A lysine on an exposed strand marked the site on the target, an acetyltransferase from Brachybacterium. Around it lay valines, leucines and prolines, interspersed with arginines and an aspartate. The binder was a 66-residue minibinder.

Target sequence: MSDPRDPRPSQRPGWAPFLTPGTRVVVRHAIDREASPGGESMTDALGTVVAADADTITIMTRRGEVSVLRGLVLATKEVPPAPVRRHRDDPR

Starting binder: DEYYYWVNILDEDEEDDEDAEVDVTLVVRTGDNWTPLDSKIMTKSEAKERFGLSDDDFNGPFPKAR

Modelled complex:
Amino acid sequence: MSDPRDPRPSQRPGWAPFLTPGTRVVVRHAIDREASPGGESMTDALGTVVAADADTITIMTRRGEVSVLRGLVLATKEVPPAPVRRHRDDPR
Amino acid sequence: DEYYYWVNILDEDEEDDEDAEVDVTLVVRTGDNWTPLDSKIMTKSEAKERFGLSDDDFNGPFPKAR
């Protein structure tokens, strides 16, 4: 029942495989309720990895660059590139 | 066990479009840890139909799986 295998979310770096610049990812990360628009405690950042350094991951999103502290990352996943949208072919 | 969906619209320009492609990822939550298990791409309307999601679920990726 009480298992001290994980004293804190030391964050298994499950997100690390997806942090190559140019990779399109979603990073779910913790945020302060006080700083969030809707009072949420976590949020997602969808975008392309620009840089990842020792403390921070920077993702280019539609709304600009978003920097996320590595210690706040809760989960990451790689997503496919945005669909090719050059004059989307609608006759499907 | 309780499973959650982690759902994100892949085309940022089409957040309100029912035909927008979304990534639906099944995750399991253990305490504060979220572990992705499997993911699929489908349309927003398909995700809503198949998993009983609402528009709010695409803005806050915390809906419970059933």

All structures and outcomes here were computed by a model rather than measured, and real binding may differ.

At the start, that lysine, target Lys77, met binder Trp6 and Asn8 from the first strand and Asp23 and Thr25 from the second. Each variant made swaps in the working design, the best binder so far, and was compared with it.

The first variant was Asp13Tyr, at a loop aspartate that formed a salt bridge with target Arg62. It ranked about level and was not kept. The tyrosine only grazed Arg62, suggesting that this bridge added little.

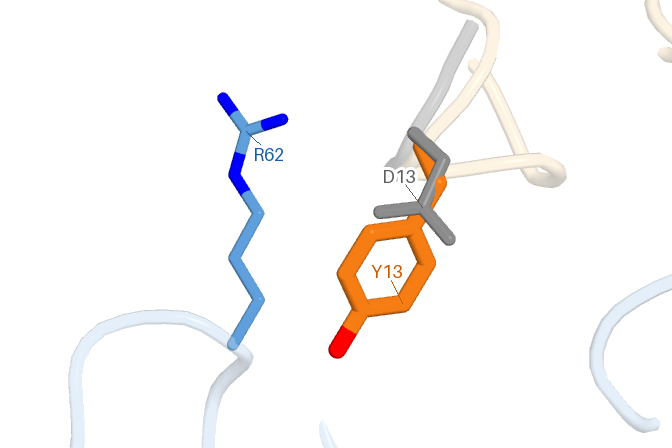
Asp13Tyr beside target Arg62, with the old side chain gray, the new one orange and the target blue. The close-ups each come from a single predicted structure, whose polar contacts are dashed; the description keeps to bonds found in a majority of the models.

In Asp1Ser/Asp32Asn/Trp34Tyr, neither aspartate had a steady target contact, while Trp34, on the third strand, lay against target Met42 and Leu74. The variant ranked higher and became the working design. Tyr34 gave up Met42 but kept Leu74, adding a hydrogen bond between their backbones. Binder Asn32 brushed Leu74, and the backbone of binder Gly60 bonded to target Arg28. The new backbone bonds may have helped, though no swap could be credited alone.

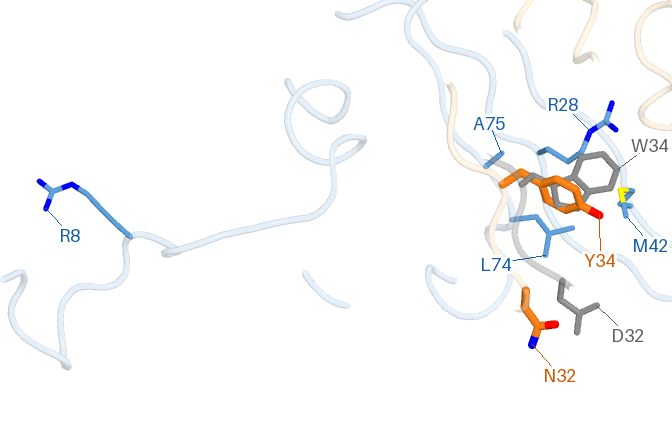
Trp34Tyr and Asp32Asn with target Arg28, Met42 and Leu74.

Asp13Tyr was then made in this new background, again replacing a salt-bridge partner of target Arg62. The ranking hardly moved, and the working design stood. Tyr13 skimmed Arg62, while binder Asp11 settled against target Pro83. The bridge again appeared dispensable.

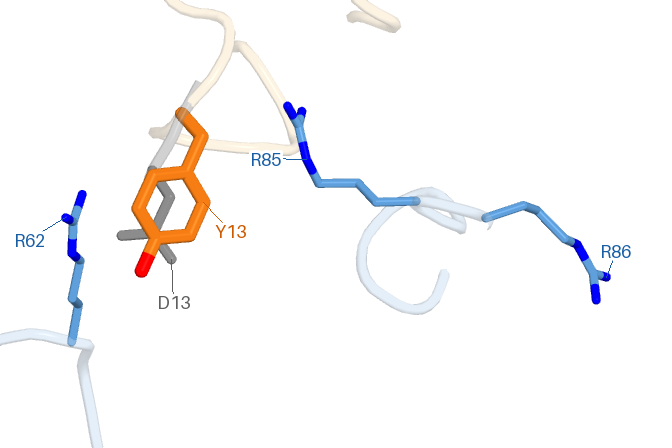
Asp13Tyr with target Arg62, Arg85 and Arg86.

Next came Trp6Tyr/Asn8Met/Glu21Val. Trp6 nestled among target Val26, Arg28, Asp44, Ala75, Thr76 and Lys77, hydrogen bonding to Asp44 and, through backbone, to Lys77. Asn8 touched Val26 and also bonded to Asp44 and Lys77, while Glu21 just reached target Pro83. By the model, this variant was far less likely to bind, and it could not be placed reliably. A smaller ring and a nonpolar methionine probably disrupted the close fit and its hydrogen bonds.

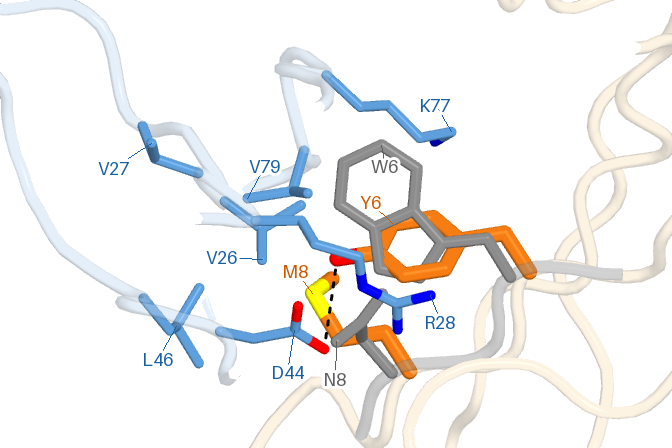
Trp6Tyr and Asn8Met with target Val26, Arg28, Asp44 and Lys77.

Pro36Trp replaced a third-strand proline in light contact with target Thr76 and Lys77. It ranked lower. The tryptophan reached target Pro9 and Arg12, but the binder shifted, losing the packing of its Thr25 against Lys77 and the backbone bond from its Tyr34 to target Leu74. Accommodating the large ring seemed to cost more than it gained.

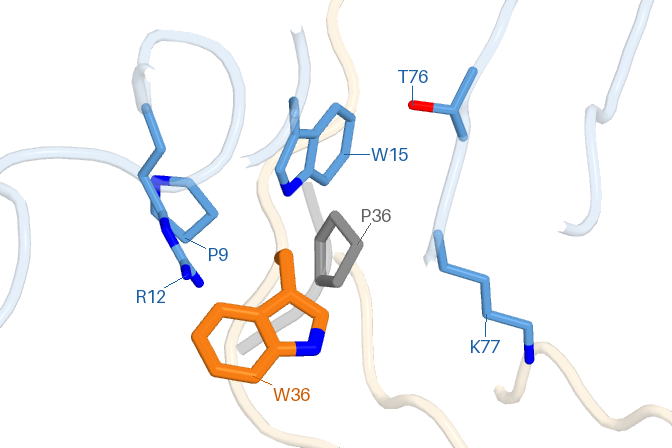
Pro36Trp with target Pro9, Arg12, Thr76 and Lys77.

Glu12Leu/Asp23Ala/Tyr34Leu spanned the interface. Glu12 rested against target Leu46 and Arg62, Asp23 touched target Val79 and formed a salt bridge with Lys77, and Tyr34 paired with target Leu74. The variant ranked far lower, with no dependable bound arrangement. Losing acidic groups beside a basic surface was a plausible cause, but the swaps could not be separated.

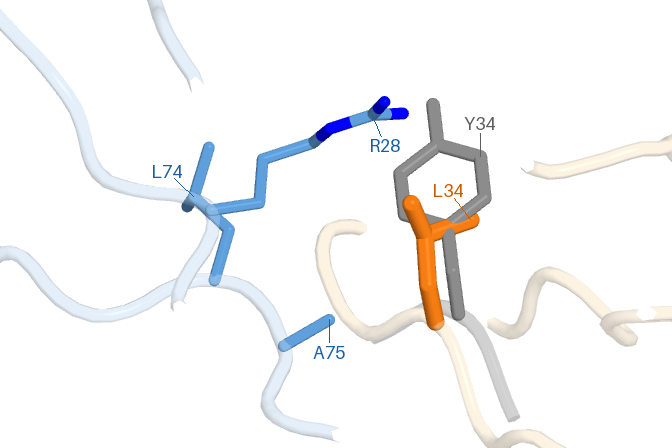
Tyr34Leu with target Arg28, Leu74 and Ala75.

Glu21Gln neutralized a second-strand residue at the fringe of target Pro83. Predicted binding was essentially unchanged, so Glu21 stayed. Both Gln21 and binder Asp11 leaned on Pro83, and the charge at position 21 appeared unimportant.

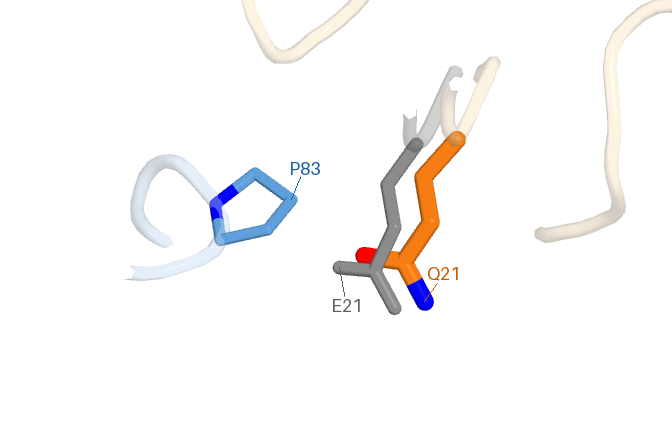
Glu21Gln beside target Pro83.

Asp23Thr removed the carboxylate that paired with target Lys77 next to Val79. This variant ranked about the same and was not adopted. Thr23 scarcely met Lys77, and the binder moved, losing the backbone bonds of its Tyr34 and Gly60. In exchange, binder Glu15 formed a salt bridge with target Arg62, binder Asn59 a backbone bond with target Asp44, and binder Pro61 a contact with target Glu40. These may have offset the losses.

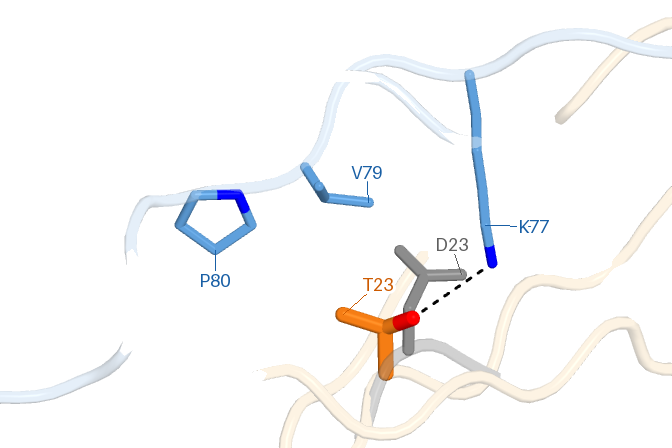
Asp23Thr with target Lys77, Val79 and Pro80.

Pro36Glu put an acid where proline had brushed target Thr76 and Lys77. The model judged it less likely to bind. The glutamate made only glancing contact with Lys77, and the binder shifted. Since tryptophan had also moved it, proline's rigid shape may have mattered more than its contacts.

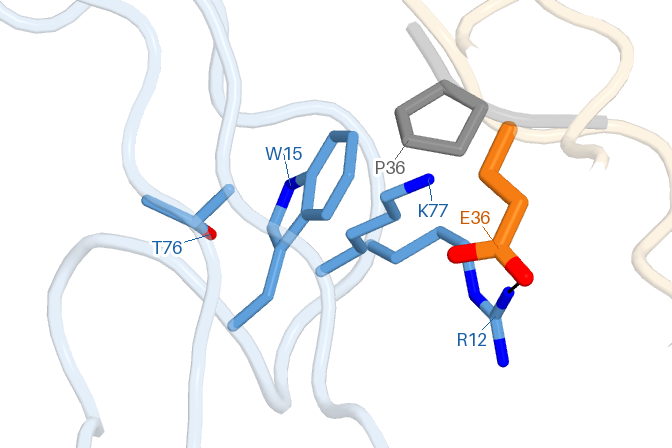
Pro36Glu with target Arg12, Trp15, Thr76 and Lys77.

Leu10Ala/Asn59Lys/Phe62Leu altered the loops. Leu10 covered target Val79 and Pro80, Asn59 grazed target Arg28 and Asp44, and Phe62 lay on Arg28. It ranked far lower. Ala10 kept a backbone bond to target Arg24 but lost the nonpolar contacts, Lys59 found no steady partner, and Leu62 still met Arg28. Binder Asp23 also left Val79. Uncovering that hydrophobic patch probably contributed.

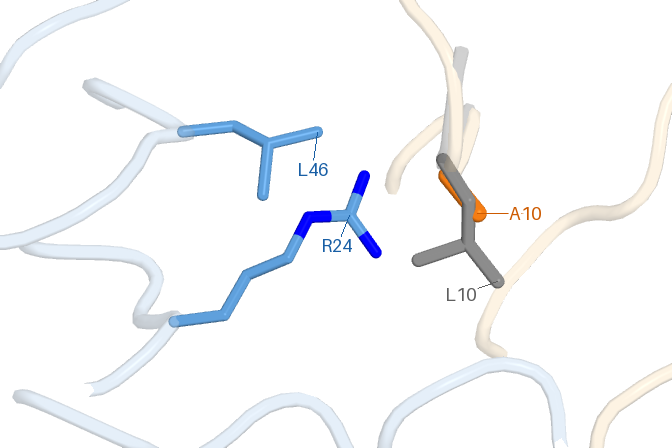
Leu10Ala with target Arg24 and Leu46, the old binder overlaid on the new pose.

In Asp13Tyr/Glu14Ala/Pro63Phe, only Asp13 had a steady partner, target Arg62. This combination ranked higher and was carried forward. None of the new side chains held a target contact, and binder Asp23 lost touch with target Val79, so the contacts did not explain the gain. Asp13Tyr alone had been neutral, which pointed to the other swaps or to the combination.

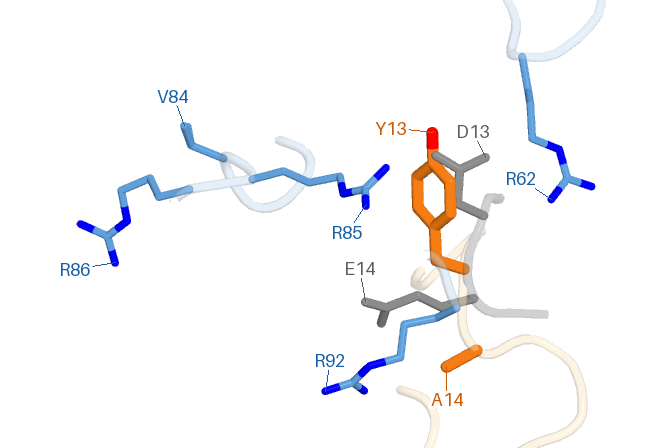
Asp13Tyr and Glu14Ala with target Arg62, Arg85 and Arg86.

Asp23Lys reversed the charge of the residue salt-bridged to target Lys77. The variant ranked far lower, and the model found no convincing placement. As neutral threonine had been tolerated, repulsion between the lysines was a likelier cause than the missing bridge alone.

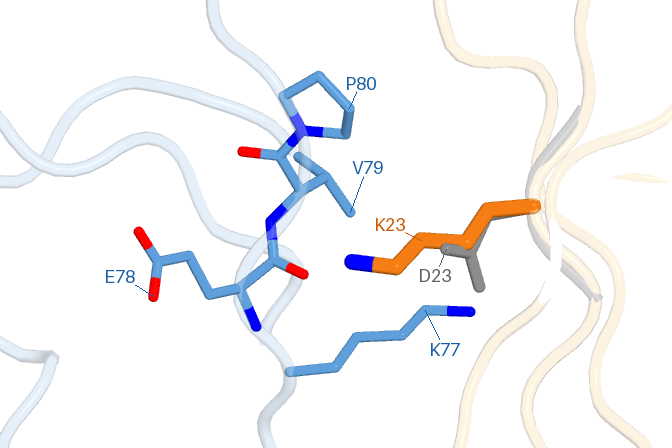
Asp23Lys overlaid on the earlier pose, with target Lys77, Glu78 and Val79.

Asn8Glu/Pro36Ile/Pro61Lys replaced the amide bonded to target Asp44 and Lys77, along with prolines that lightly touched target Thr76 and Lys77 (Pro36) and Arg28 (Pro61). Binding became far less likely by the model. Glu8 still touched target Val26, but lost its hydrogen bonds and set a negative charge beside Asp44. Ile36 pressed on Lys77, and Lys61 skimmed Arg28. Repulsion between the acids was a likely factor, possibly compounded by losing Pro36.

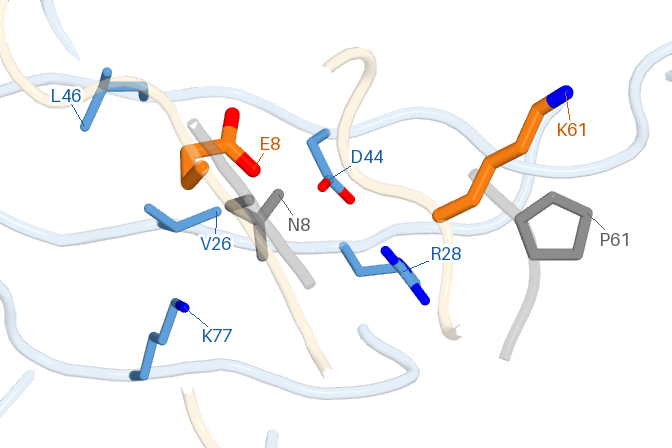
Asn8Glu and Pro61Lys with target Val26, Arg28, Asp44 and Lys77.

Glu15Arg/Asp23Ala/Phe62Met changed the acids paired with target Arg62 and Lys77, respectively, and the ring lying on target Arg28. It ranked far lower and gave no trustworthy pose. Removing both salt bridges while bringing an arginine toward Arg62 may have spoiled the charge match.

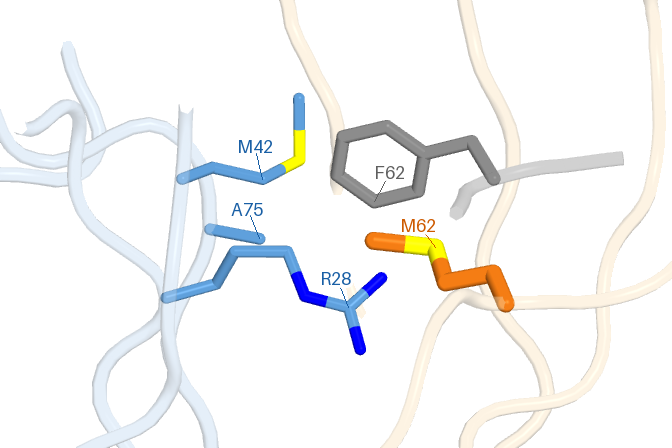
Phe62Met with target Arg28, Met42 and Ala75.

In Leu10Phe/Tyr13His/Asp23Glu, Leu10 had contacted target Arg24 and Val79, Tyr13 had no steady partner, and Asp23 had paired with target Lys77. The model rated it far less likely to bind and left its position uncertain. Position 23 kept its charge, so the added length there, or the added bulk at position 10, may have fitted poorly.

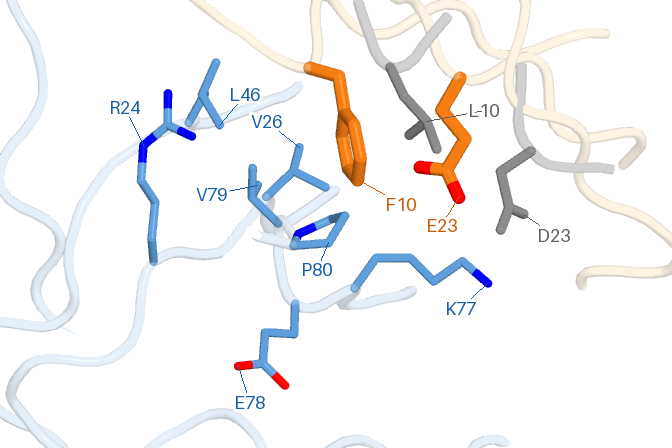
Leu10Phe and Asp23Glu with target Arg24, Lys77, Val79 and Pro80.

Trp6Tyr/Asn33Glu/Phe62Trp exchanged the tryptophan bonded to target Asp44 and Lys77, an asparagine against target Pro13, and the phenylalanine on target Arg28. It ranked far lower, without a reliable complex to inspect. Both variants containing Trp6Tyr had now fallen steeply, suggesting that tyrosine could not stand in for the indole, although neither isolated that swap.

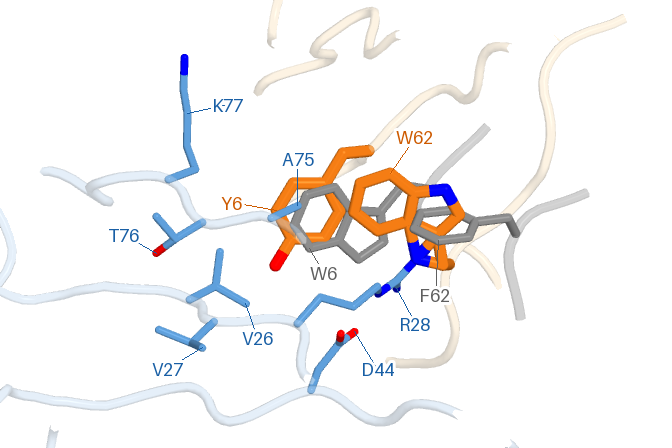
Trp6Tyr and Phe62Trp with target Val26, Arg28, Asp44 and Lys77.

Leu10Val/Glu12Met/Glu15Gln reworked a single loop. Leu10 touched target Val79, Glu12 formed a salt bridge with target Arg24 while lying against Leu46 and Arg62, and Glu15 paired with Arg62. This variant also ranked far lower and could not be placed with confidence. The neutral replacements probably left the target's arginines without charged partners.

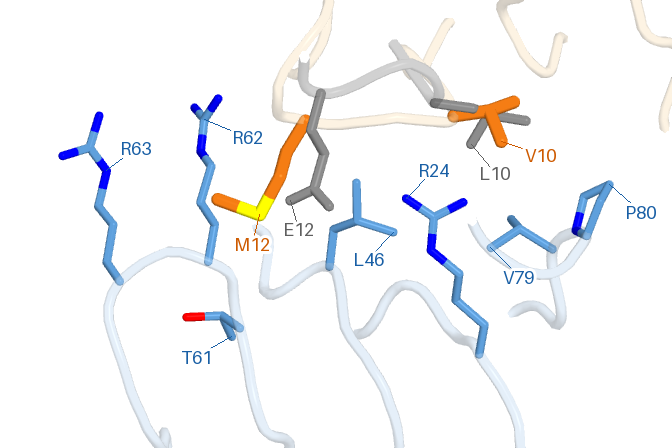
Glu12Met and Leu10Val overlaid on the earlier pose, with target Arg24, Leu46, Arg62 and Val79.

Val7Pro changed a first-strand residue with no steady target contact, between binder Trp6 and Asn8. It ranked far higher and became the working design. Pro7 had no steady contact either, but binder Asp11 gained target Pro83, binder Pro61 gained target Glu40, and binder Phe63 took over from Phe62 on target Arg28. Proline often disrupts strands, yet here its restricted backbone may have held its neighbors in a favorable shape.

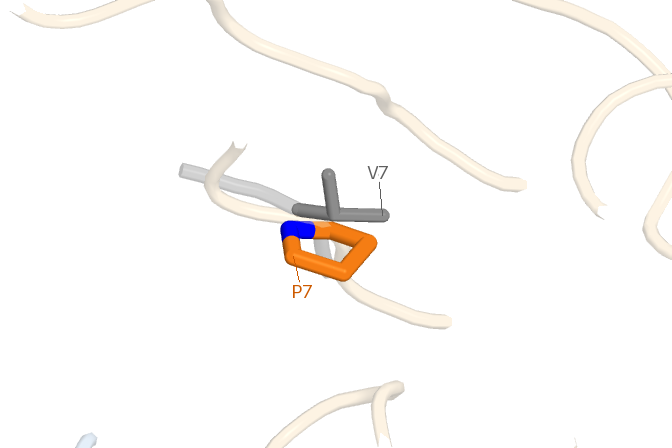
Val7Pro, with no target residue near enough to be drawn.

Asp11Val/Asp23Tyr/Asn33Arg replaced residues touching target Pro83, Lys77 and Pro13, respectively. By the model it was far less likely to bind, and no credible pose emerged. A bulky ring in place of the short acid beside Lys77 could have been responsible, as could either accompanying swap.

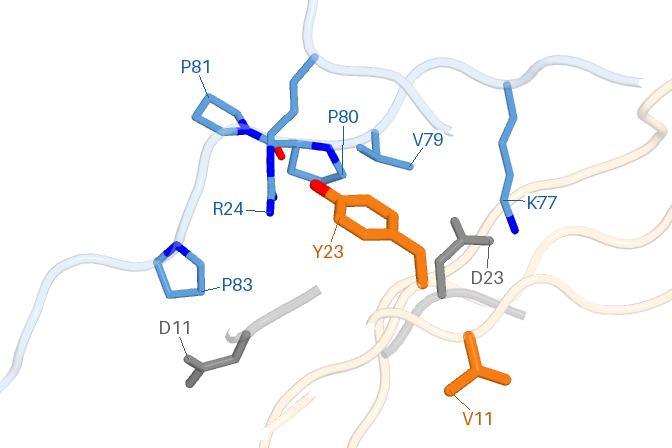
Asp23Tyr and Asp11Val overlaid on the earlier pose, with target Lys77, Val79 and Pro83.

The best design overall was the Val7Pro variant, which carried Asp1Ser/Val7Pro/Asp13Tyr/Glu14Ala/Asp32Asn/Trp34Tyr/Pro63Phe. It ranked far higher than the start, with a confidently predicted interface.

Final binder: SEYYYWPNILDEYAEDDEDAEVDVTLVVRTGNNYTPLDSKIMTKSEAKERFGLSDDDFNGPFFKAR

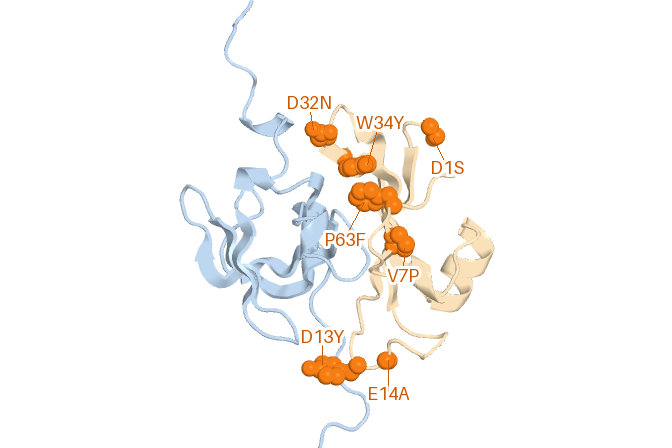
The final complex, with the target pale blue, the binder pale orange and the changed side chains as orange spheres.

For this target, the predictions favored a core of binder Trp6 and Asn8, a large indole and a neutral amide that covered target Val26 and bonded to Asp44 and Lys77. Around it, they favored binder Leu10 and Ile41 on the patch formed by target Val79 and Pro80, acids at binder positions 12 and 15 facing target Arg24 and Arg62, and a small residue at 23, aspartate or threonine, beside Lys77. Binder Tyr34 paired its backbone with target Leu74, and binder Phe63 covered target Arg28 and Met42. Many of these preferences rested on combined swaps or modelled contacts, whereas single swaps supported prolines at binder positions 7 and 36, probably for backbone shape.

The predictions argued against lysine at position 23 and, less directly, against bulk there, an acid at 8, smaller side chains at 6 or 10, and stripping the acids from 12 and 15.